# Antibody substitutions against an STAS/SEC14 domain-containing protein

The target was the STAS/SEC14 domain-containing protein from an Anaerolineales bacterium.

Target sequence: MKWELIHNTIDKILVVKTEGVLDLPSADRMRAEGWKVLKEHKYLRCLLDHSKADGISLSTLEIYDLPKRYKELNIPYNFRMAVVVPNTMQEDMAFFETVCRNNGYSVSVFFDHESALSWLKS

Starting antibody Fv, heavy and light variable domains: VH: EVQLQQSGPELVKPGASVKISCKASGYIFKVLTINWVKQSHGKSLEWIGNIRFYDDDTSYNQKFKGKATLTVDKSSTTAYMELRSLTSEDSAVYYCTRTMLFGPVIKYWGQGTTLTVSS VL: DIVMTQSHKFMSTSVGDRVSITCKASQDVKIVVAWYQQKPGQSPKLLIYSASFRATGVPDRFTGSGSGTDFTFTISSVQAEDLAVYYCQQSYSTPYTFGGGTKLEIK

Backbone model:
Amino acid sequence: MKWELIHNTIDKILVVKTEGVLDLPSADRMRAEGWKVLKEHKYLRCLLDHSKADGISLSTLEIYDLPKRYKELNIPYNFRMAVVVPNTMQEDMAFFETVCRNNGYSVSVFFDHESALSWLKS
Amino acid sequence: EVQLQQSGPELVKPGASVKISCKASGYIFKVLTINWVKQSHGKSLEWIGNIRFYDDDTSYNQKFKGKATLTVDKSSTTAYMELRSLTSEDSAVYYCTRTMLFGPVIKYWGQGTTLTVSS
Amino acid sequence: DIVMTQSHKFMSTSVGDRVSITCKASQDVKIVVAWYQQKPGQSPKLLIYSASFRATGVPDRFTGSGSGTDFTFTISSVQAEDLAVYYCQQSYSTPYTFGGGTKLEIK
Repeated sequence: MKWELIHNTIDKILVVKTEGVLDLPSADRMRAEGWKVLKEHKYLRCLLDHSKADGISLSTLEIYDLPKRYKELNIPYNFRMAVVVPNTMQEDMAFFETVCRNNGYSVSVFFDHESALSWLKS
Repeated sequence: EVQLQQSGPELVKPGASVKISCKASGYIFKVLTINWVKQSHGKSLEWIGNIRFYDDDTSYNQKFKGKATLTVDKSSTTAYMELRSLTSEDSAVYYCTRTMLFGPVIKYWGQGTTLTVSS
Repeated sequence: DIVMTQSHKFMSTSVGDRVSITCKASQDVKIVVAWYQQKPGQSPKLLIYSASFRATGVPDRFTGSGSGTDFTFTISSVQAEDLAVYYCQQSYSTPYTFGGGTKLEIK
């Protein structure tokens, strides 16, 4: 998997655009890189854009355990992440969203960039 | 919307082979995995194996090795299961299924293909 | 192979009753258990995944719980249309395996 980091300096949002298949090793590397940049710029908002991704290859247990990885990085609970996916993935992404929210993390799934951005700004 | 359309019912003689098709439509991912499940009359469900469209990565239940062969045609987004050396024990409904994006959680089921093996 | 055991093949109930179906795994499967409903003449339908997560469009009366080896599926207020066979399934380790099914009869 490849990703590009795009700084929205006006709104203080880090945009991460992905291509390829997301697996756990790639997700761990992307999270570490993205979190380092967020901390350096003191951003508390991220837009993760998977609209051009080829798929997600994470197991049920890997998804279920993602909040532990956020906690290990000391990601604060007031951090907000909007995730953009094709709308055909709506049901498949509901598990991820629910797992994160049940662990106190502000994560929401969207099907277009504008809705995600609007949510991050509110 | 994900849909799985299977080929129609088959009536075959013992010793023959059959090839059941499963066309996936709607949303198509590179990591799309099709699982096949057998349901004998009035019995529980048995997992046969799966195949991933991206790289033809296959996994079989040991019980079905040598009986079933799974293949895919990426250009038509169609999965196939061939059953060989048919006996009356192979008479069942066979389902193709698709997982959710997250691992092996089966979400979407084809309509089933009834196979009857009789002399 | 991981054996999934549903202790009851048949259960009889009335509309409005609460029903629970249990499933025991022969090994620790964490939370990687699903519950399926199969009505006569139909394909199985996913109701619950990851032990306790309701699939989209599944009514609130269907719930699941458990982890490790012991899992429970509950219908809080049975409806006439809930006449079906219910299967648990583990997908923690291949070969993936199903319980023997529990046929729910409604009077």

Every structure and binding outcome described here was computed by a structure prediction model, not measured in a laboratory. Residues are numbered sequentially along each chain; H: and L: mark the antibody's heavy and light chains, and target residues carry no prefix.

## 1. L:Y49E

The first candidate carried the substitution L:Y49E, in the light-chain framework, and showed a large predicted loss against the starting design, which remained the current lead. L:Y49 had rested its aromatic ring against F95, on a target helix. The model could not place E49 with confidence, so no replacement contact can be read. A likely reason is that a charged side chain is a poor partner for the hydrophobic ring of F95.

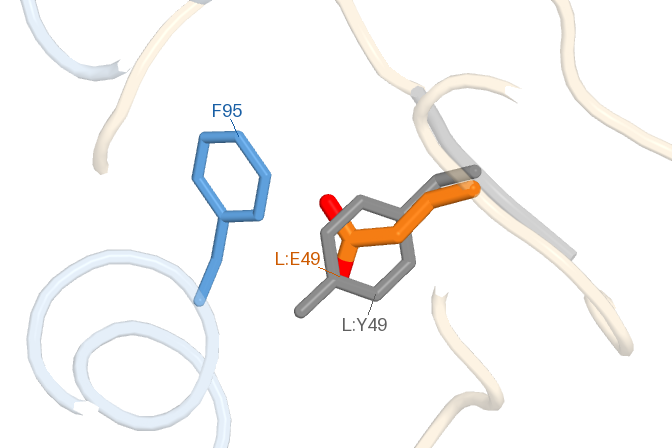
Close-up of L:Y49E with target residue F95; the old side chain is gray, the new one orange and the target blue. Throughout, dashed lines are the polar contacts of just the one model drawn; some don't hold up in repeat predictions, and the text doesn't count them.

## 2. H:R98I with H:F102L

Two substitutions in CDR-H3, H:R98I and H:F102L, were made together, and the candidate underperformed the current lead in silico. The lead was kept. H:R98 had made only slight contact with D92, while H:F102 had sat among I56, I63, D92, M93 and F95. Neither new side chain was confidently placed. Losing a positive charge near the acidic D92 may have contributed, but the pair was not separated, and leucine is as nonpolar as the site would seem to ask.

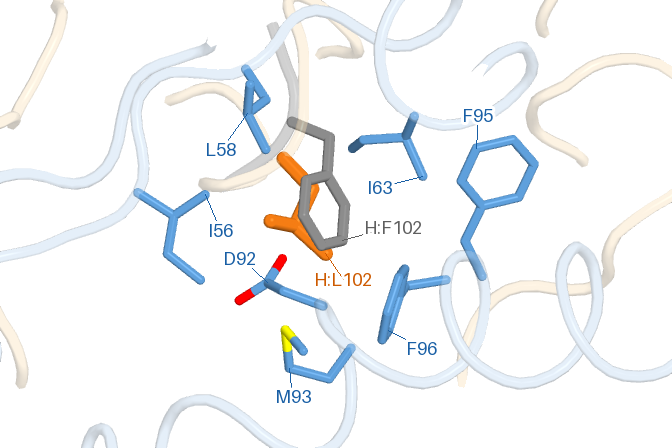
Close-up of H:F102L with target residues I56, L58, I63, D92, M93, F95 and F96.

## 3. H:F29L

H:F29L, in CDR-H1, was predicted to be level with the current lead, and was not carried forward. H:F29 had packed against G55 and M89, both in target loops. L29 kept the contact with M89 but no longer packed on G55. Both side chains are hydrophobic, which probably explains why the exchange cost so little.

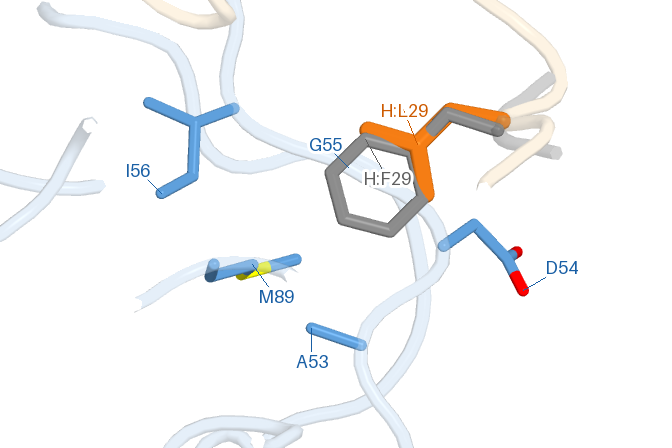
Close-up of H:F29L with target residues A53, D54, G55, I56 and M89.

## 4. H:F102W with L:F53Q

This candidate combined H:F102W in CDR-H3 with L:F53Q in CDR-L2, and it fell far behind the current lead in the predictions. The lead stood. H:F102 still occupied its cluster around I56, I63 and F95, while L:F53 lay against F95, T98 and V99. The model gave neither W102 nor Q53 a dependable position. Glutamine's polar side chain is probably ill suited to F95 and V99, though the larger tryptophan could equally be at fault, since the two were not tested apart.

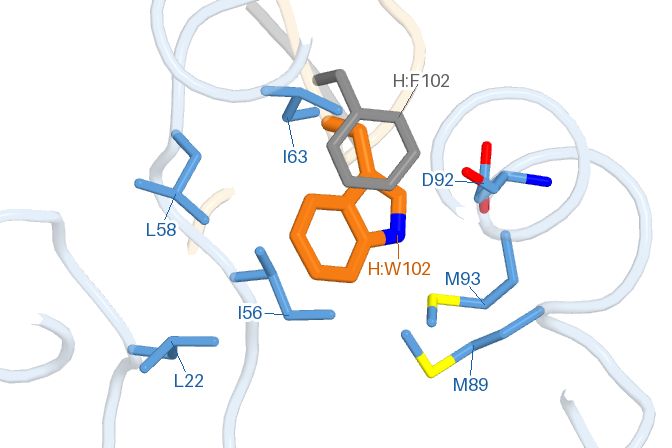
Close-up of H:F102W with target residues L22, I56, L58, I63, M89, D92 and M93.

## 5. H:Y27F with H:M100E

H:Y27F in CDR-H1 and H:M100E in CDR-H3 together brought a large predicted loss, and the current lead was retained. H:Y27 had touched T88, and H:M100 had lain against D92. Both replacements were left without a confident placement. The likelier culprit is E100, which would bring a negative charge towards the acidic D92, but no candidate isolated it from Y27F.

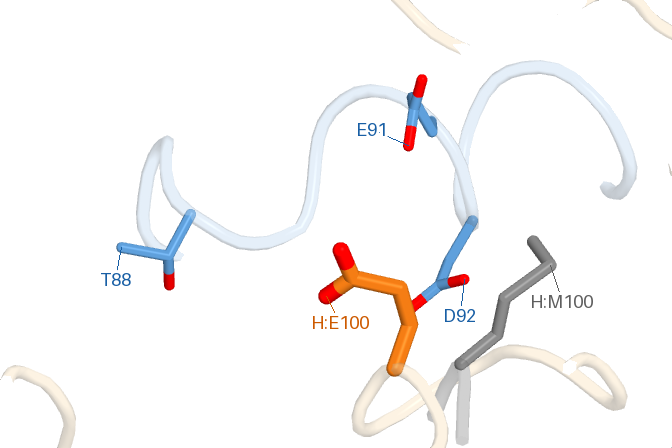
Close-up of H:M100E with target residues T88, E91 and D92.

## 6. H:F102V

H:F102V, made alone, outperformed the current lead in silico and replaced it. The phenylalanine had packed on I56, I63, D92, M93 and F95. V102 held on to I63, D92 and F95, and its backbone formed a hydrogen bond to D92. The neighboring H:G103 also gained a backbone-to-backbone hydrogen bond with T60. The inference is that a small nonpolar side chain suits this site while letting the loop backbone engage the target. Small size cannot be the whole story, however, because leucine at this position had appeared in a weaker candidate, albeit alongside R98I.

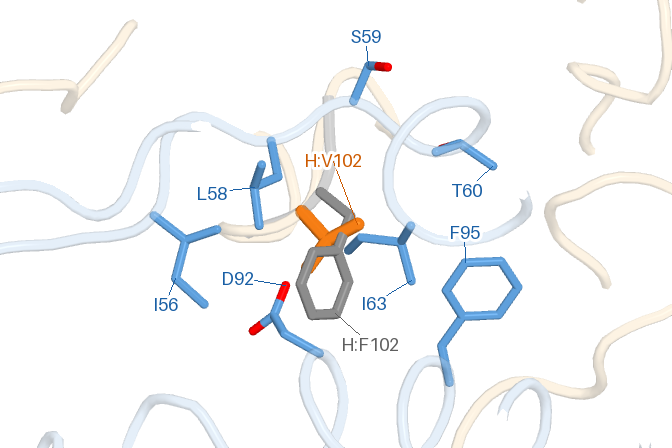
Close-up of H:F102V with target residues I56, L58, S59, T60, I63, D92 and F95.

## 7. L:K30R

L:K30R, in CDR-L1, gave a further predicted gain and became part of the current lead. L:K30 had packed on L61, at the start of a target helix. R30 preserved that contact and added a salt bridge with D65. Elsewhere, H:V102 now reached T60, while H:F29 lost its contact with D54. Both lysine and arginine are positively charged, but only arginine was modelled pairing with the acidic D65, which plausibly accounts for the gain.

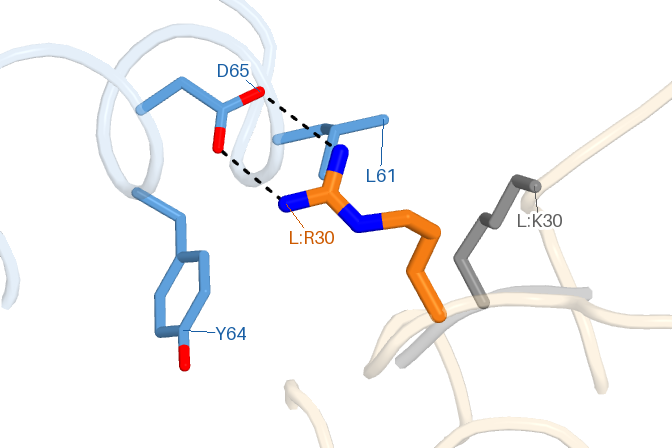
Close-up of L:K30R with target residues L61, Y64 and D65.

## 8. H:V105I with L:F53V

The combination of H:V105I in CDR-H3 and L:F53V in CDR-L2 was predicted to be far worse than the current lead, which stayed in place. H:V105 had packed on T60, but I105 only grazed it, and H:V102 lost its own contact with T60. On the light chain, V53 still met F95 but gave up T98. Valine is smaller than phenylalanine and may simply cover too little of the helix. The share owed to each substitution remains unknown.

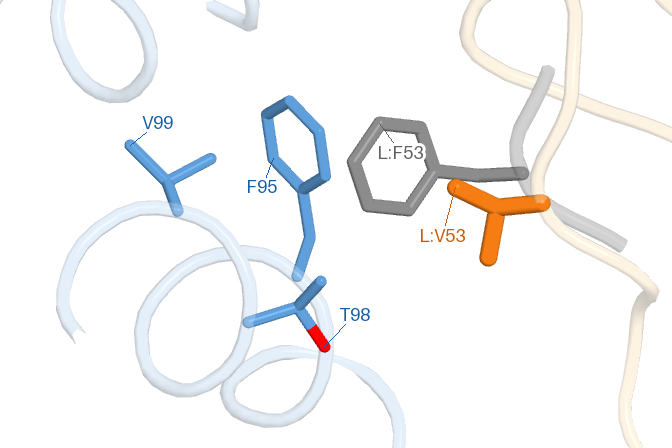
Close-up of L:F53V with target residues F95, T98 and V99.

## 9. H:P104D with L:F53M

H:P104D in CDR-H3 and L:F53M in CDR-L2, introduced together, produced a predicted gain, and both entered the current lead. H:P104 had made only glancing contact with S59 and T60. D104 packed on both and formed hydrogen bonds to T60, one of them to its backbone. M53 kept F95 and T98 and added A94. In exchange, the H:G103 hydrogen bond with T60 disappeared. A polar residue facing S59 and T60, and a nonpolar one facing F95, are both chemically sensible, but the gain belongs to the pair.

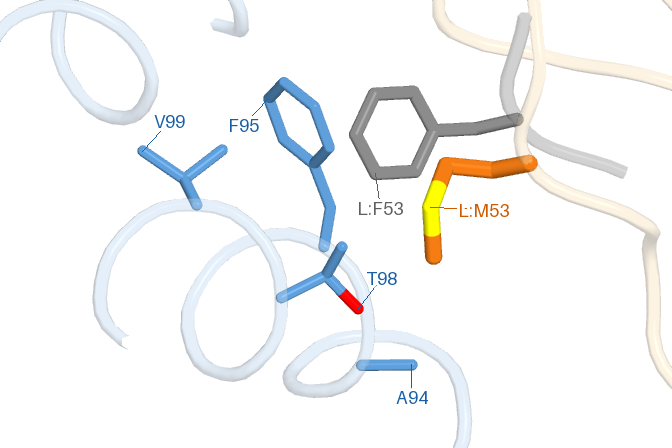
Close-up of L:F53M with target residues A94, F95, T98 and V99.

## 10. H:K107R with L:A55P

With H:K107R in CDR-H3 and L:A55P in CDR-L2, the candidate again outperformed the current lead in silico and took its place. H:K107 had packed on E91 and formed a salt bridge with it; R107 did exactly the same. L:A55 had only brushed E91, and so did P55. The positive charge opposite E91 was therefore conserved, but the listed contacts do not explain the improvement or say which substitution brought it.

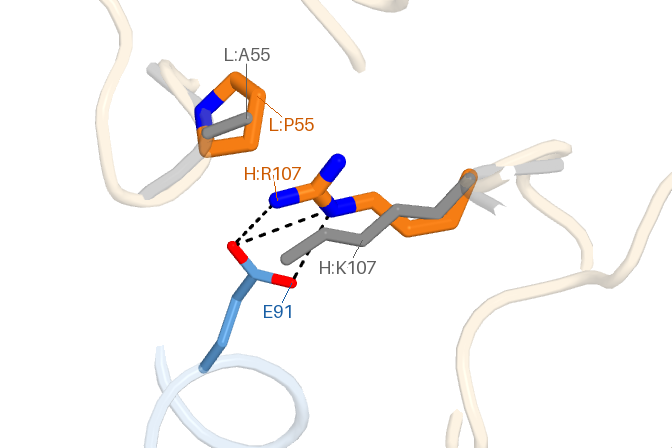
Close-up of H:K107R and L:A55P with target residue E91.

## 11. H:Y54I

H:Y54I, in CDR-H2, left the prediction essentially unchanged, so the current lead was kept. H:Y54 had packed on V21, in a target loop, whereas I54 scarcely reached it. That this weakening cost nothing appreciable suggests that the contact with V21 contributed little to predicted binding.

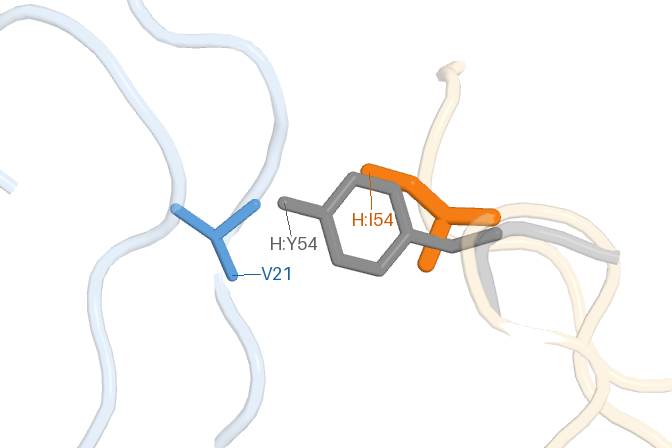
Close-up of H:Y54I with target residue V21.

## 12. H:F29T with L:I31N

H:F29T in CDR-H1 and L:I31N in CDR-L1 made a candidate that underperformed the current lead, which was not replaced. H:F29 had packed on D54, G55 and M89. T29 lost M89 and kept only faint contact with the other two. N31, by contrast, still packed on Y64, as L:I31 had. Elsewhere, H:V31 gained S57 and L:V32 lost L61. The small, polar threonine probably forfeited the hydrophobic contact with M89 that leucine had preserved, although N31 may share the blame.

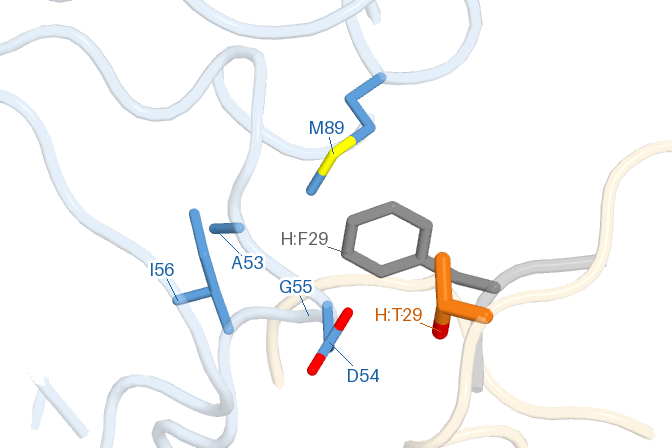
Close-up of H:F29T with target residues A53, D54, G55, I56 and M89.

## 13. H:G103D

H:G103D, a single substitution in CDR-H3, caused a large predicted loss and was not carried forward. H:G103 had joined L58 through a backbone-to-backbone hydrogen bond. D103 retained that bond and added both packing and a hydrogen bond to S57. On the light chain, I31 gained F95 and Y49 gained a hydrogen bond to the backbone of E91. The contacts thus look richer, not poorer, and do not explain the result.

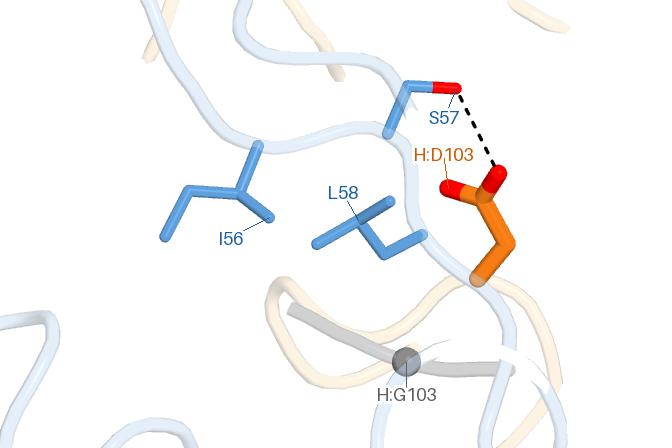
Close-up of H:G103D, with the old binder laid onto the new pose, and target residues I56, S57 and L58.

## 14. H:K30Y with H:D104T

H:K30Y in CDR-H1 and H:D104T in CDR-H3 together gave a predicted loss, leaving the current lead in place. Y30 packed on D54 just as H:K30 had. T104 still packed on S59 and hydrogen-bonded to T60, with an added hydrogen bond from its own backbone, and L:I31 gained F95. One plausible cost is the lysine's positive charge near the acidic D54, but the two changes were not separated.

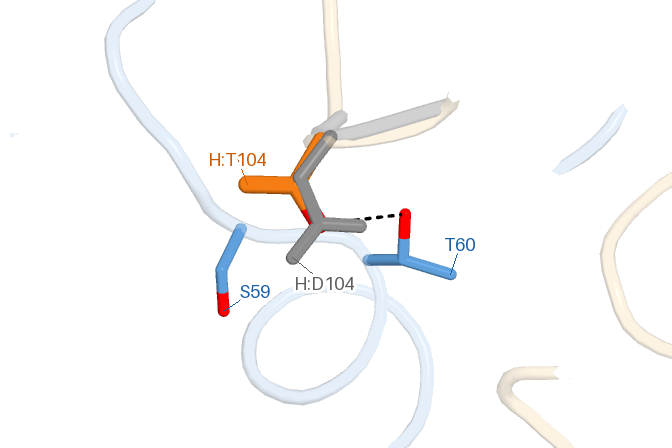
Close-up of H:D104T with target residues S59 and T60.

## 15. H:Y54E with L:Y49F

H:Y54E in CDR-H2 and L:Y49F in the light-chain framework left the candidate on a par with the current lead, which was kept. H:Y54 had packed on V21, but E54 held no steady contact with the target. L:Y49 had lightly touched E91, A94 and F95, and F49 packed on F95. Several heavy-chain contacts shifted as well, including the loss of the H:R52 hydrogen bond to S57. Phenylalanine preserved the aromatic ring at F95, which may be why this position tolerated the change.

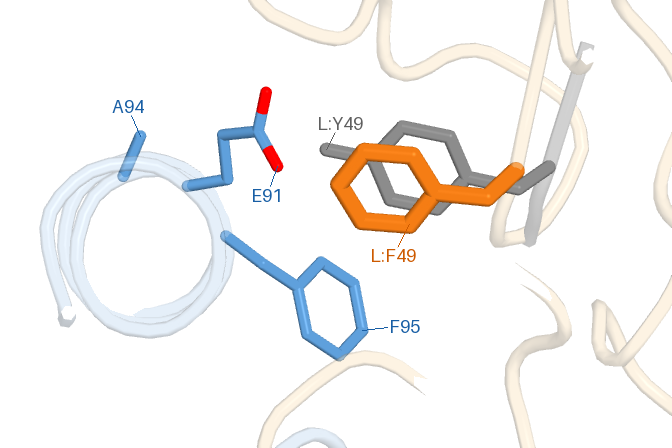
Close-up of L:Y49F with target residues E91, A94 and F95.

## The final design

The best design overall was the lead established with H:K107R and L:A55P. It combined H:F102V, H:P104D, H:K107R, L:K30R, L:F53M and L:A55P, and was predicted to be far better than the starting antibody.

Final antibody Fv, heavy and light variable domains: VH: EVQLQQSGPELVKPGASVKISCKASGYIFKVLTINWVKQSHGKSLEWIGNIRFYDDDTSYNQKFKGKATLTVDKSSTTAYMELRSLTSEDSAVYYCTRTMLVGDVIRYWGQGTTLTVSS VL: DIVMTQSHKFMSTSVGDRVSITCKASQDVRIVVAWYQQKPGQSPKLLIYSASMRPTGVPDRFTGSGSGTDFTFTISSVQAEDLAVYYCQQSYSTPYTFGGGTKLEIK

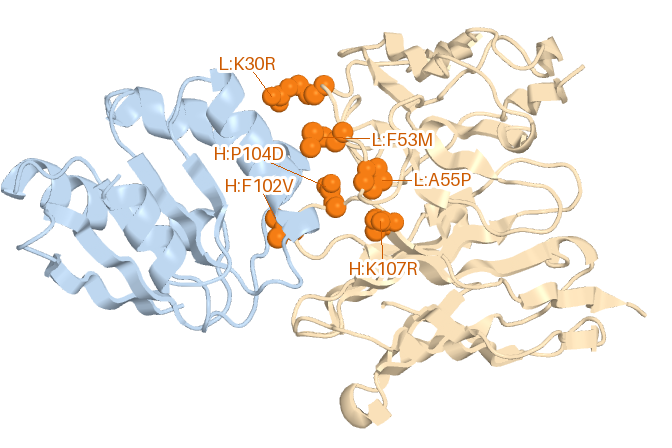
The whole final complex, with the target pale blue, the binder pale orange and the side chains that differ from the start shown as orange spheres.

## What this target wants from a binder

The predictions favored a CDR-H3 that meets the target with small, well-matched residues. Position H:102 wanted compact, nonpolar valine near I63 and D92; leucine and tryptophan appeared only in weaker pairs. H:103 was best left as glycine. Aspartate at H:104 suited S59 and T60, though its gain came jointly with L:F53M.

Charge had to be matched to the acidic patches. Arginine at L:30 paired with D65, and a positive residue at H:107 paired with E91. An acid at H:100, beside D92, is best avoided, although that evidence came from a pair.

Around F95, the predictions favored a hydrophobic side chain at L:53, with methionine in the best design, and an aromatic one at L:49, where glutamate was heavily penalized. H:29 should stay hydrophobic to meet M89, while H:54 appeared free to vary.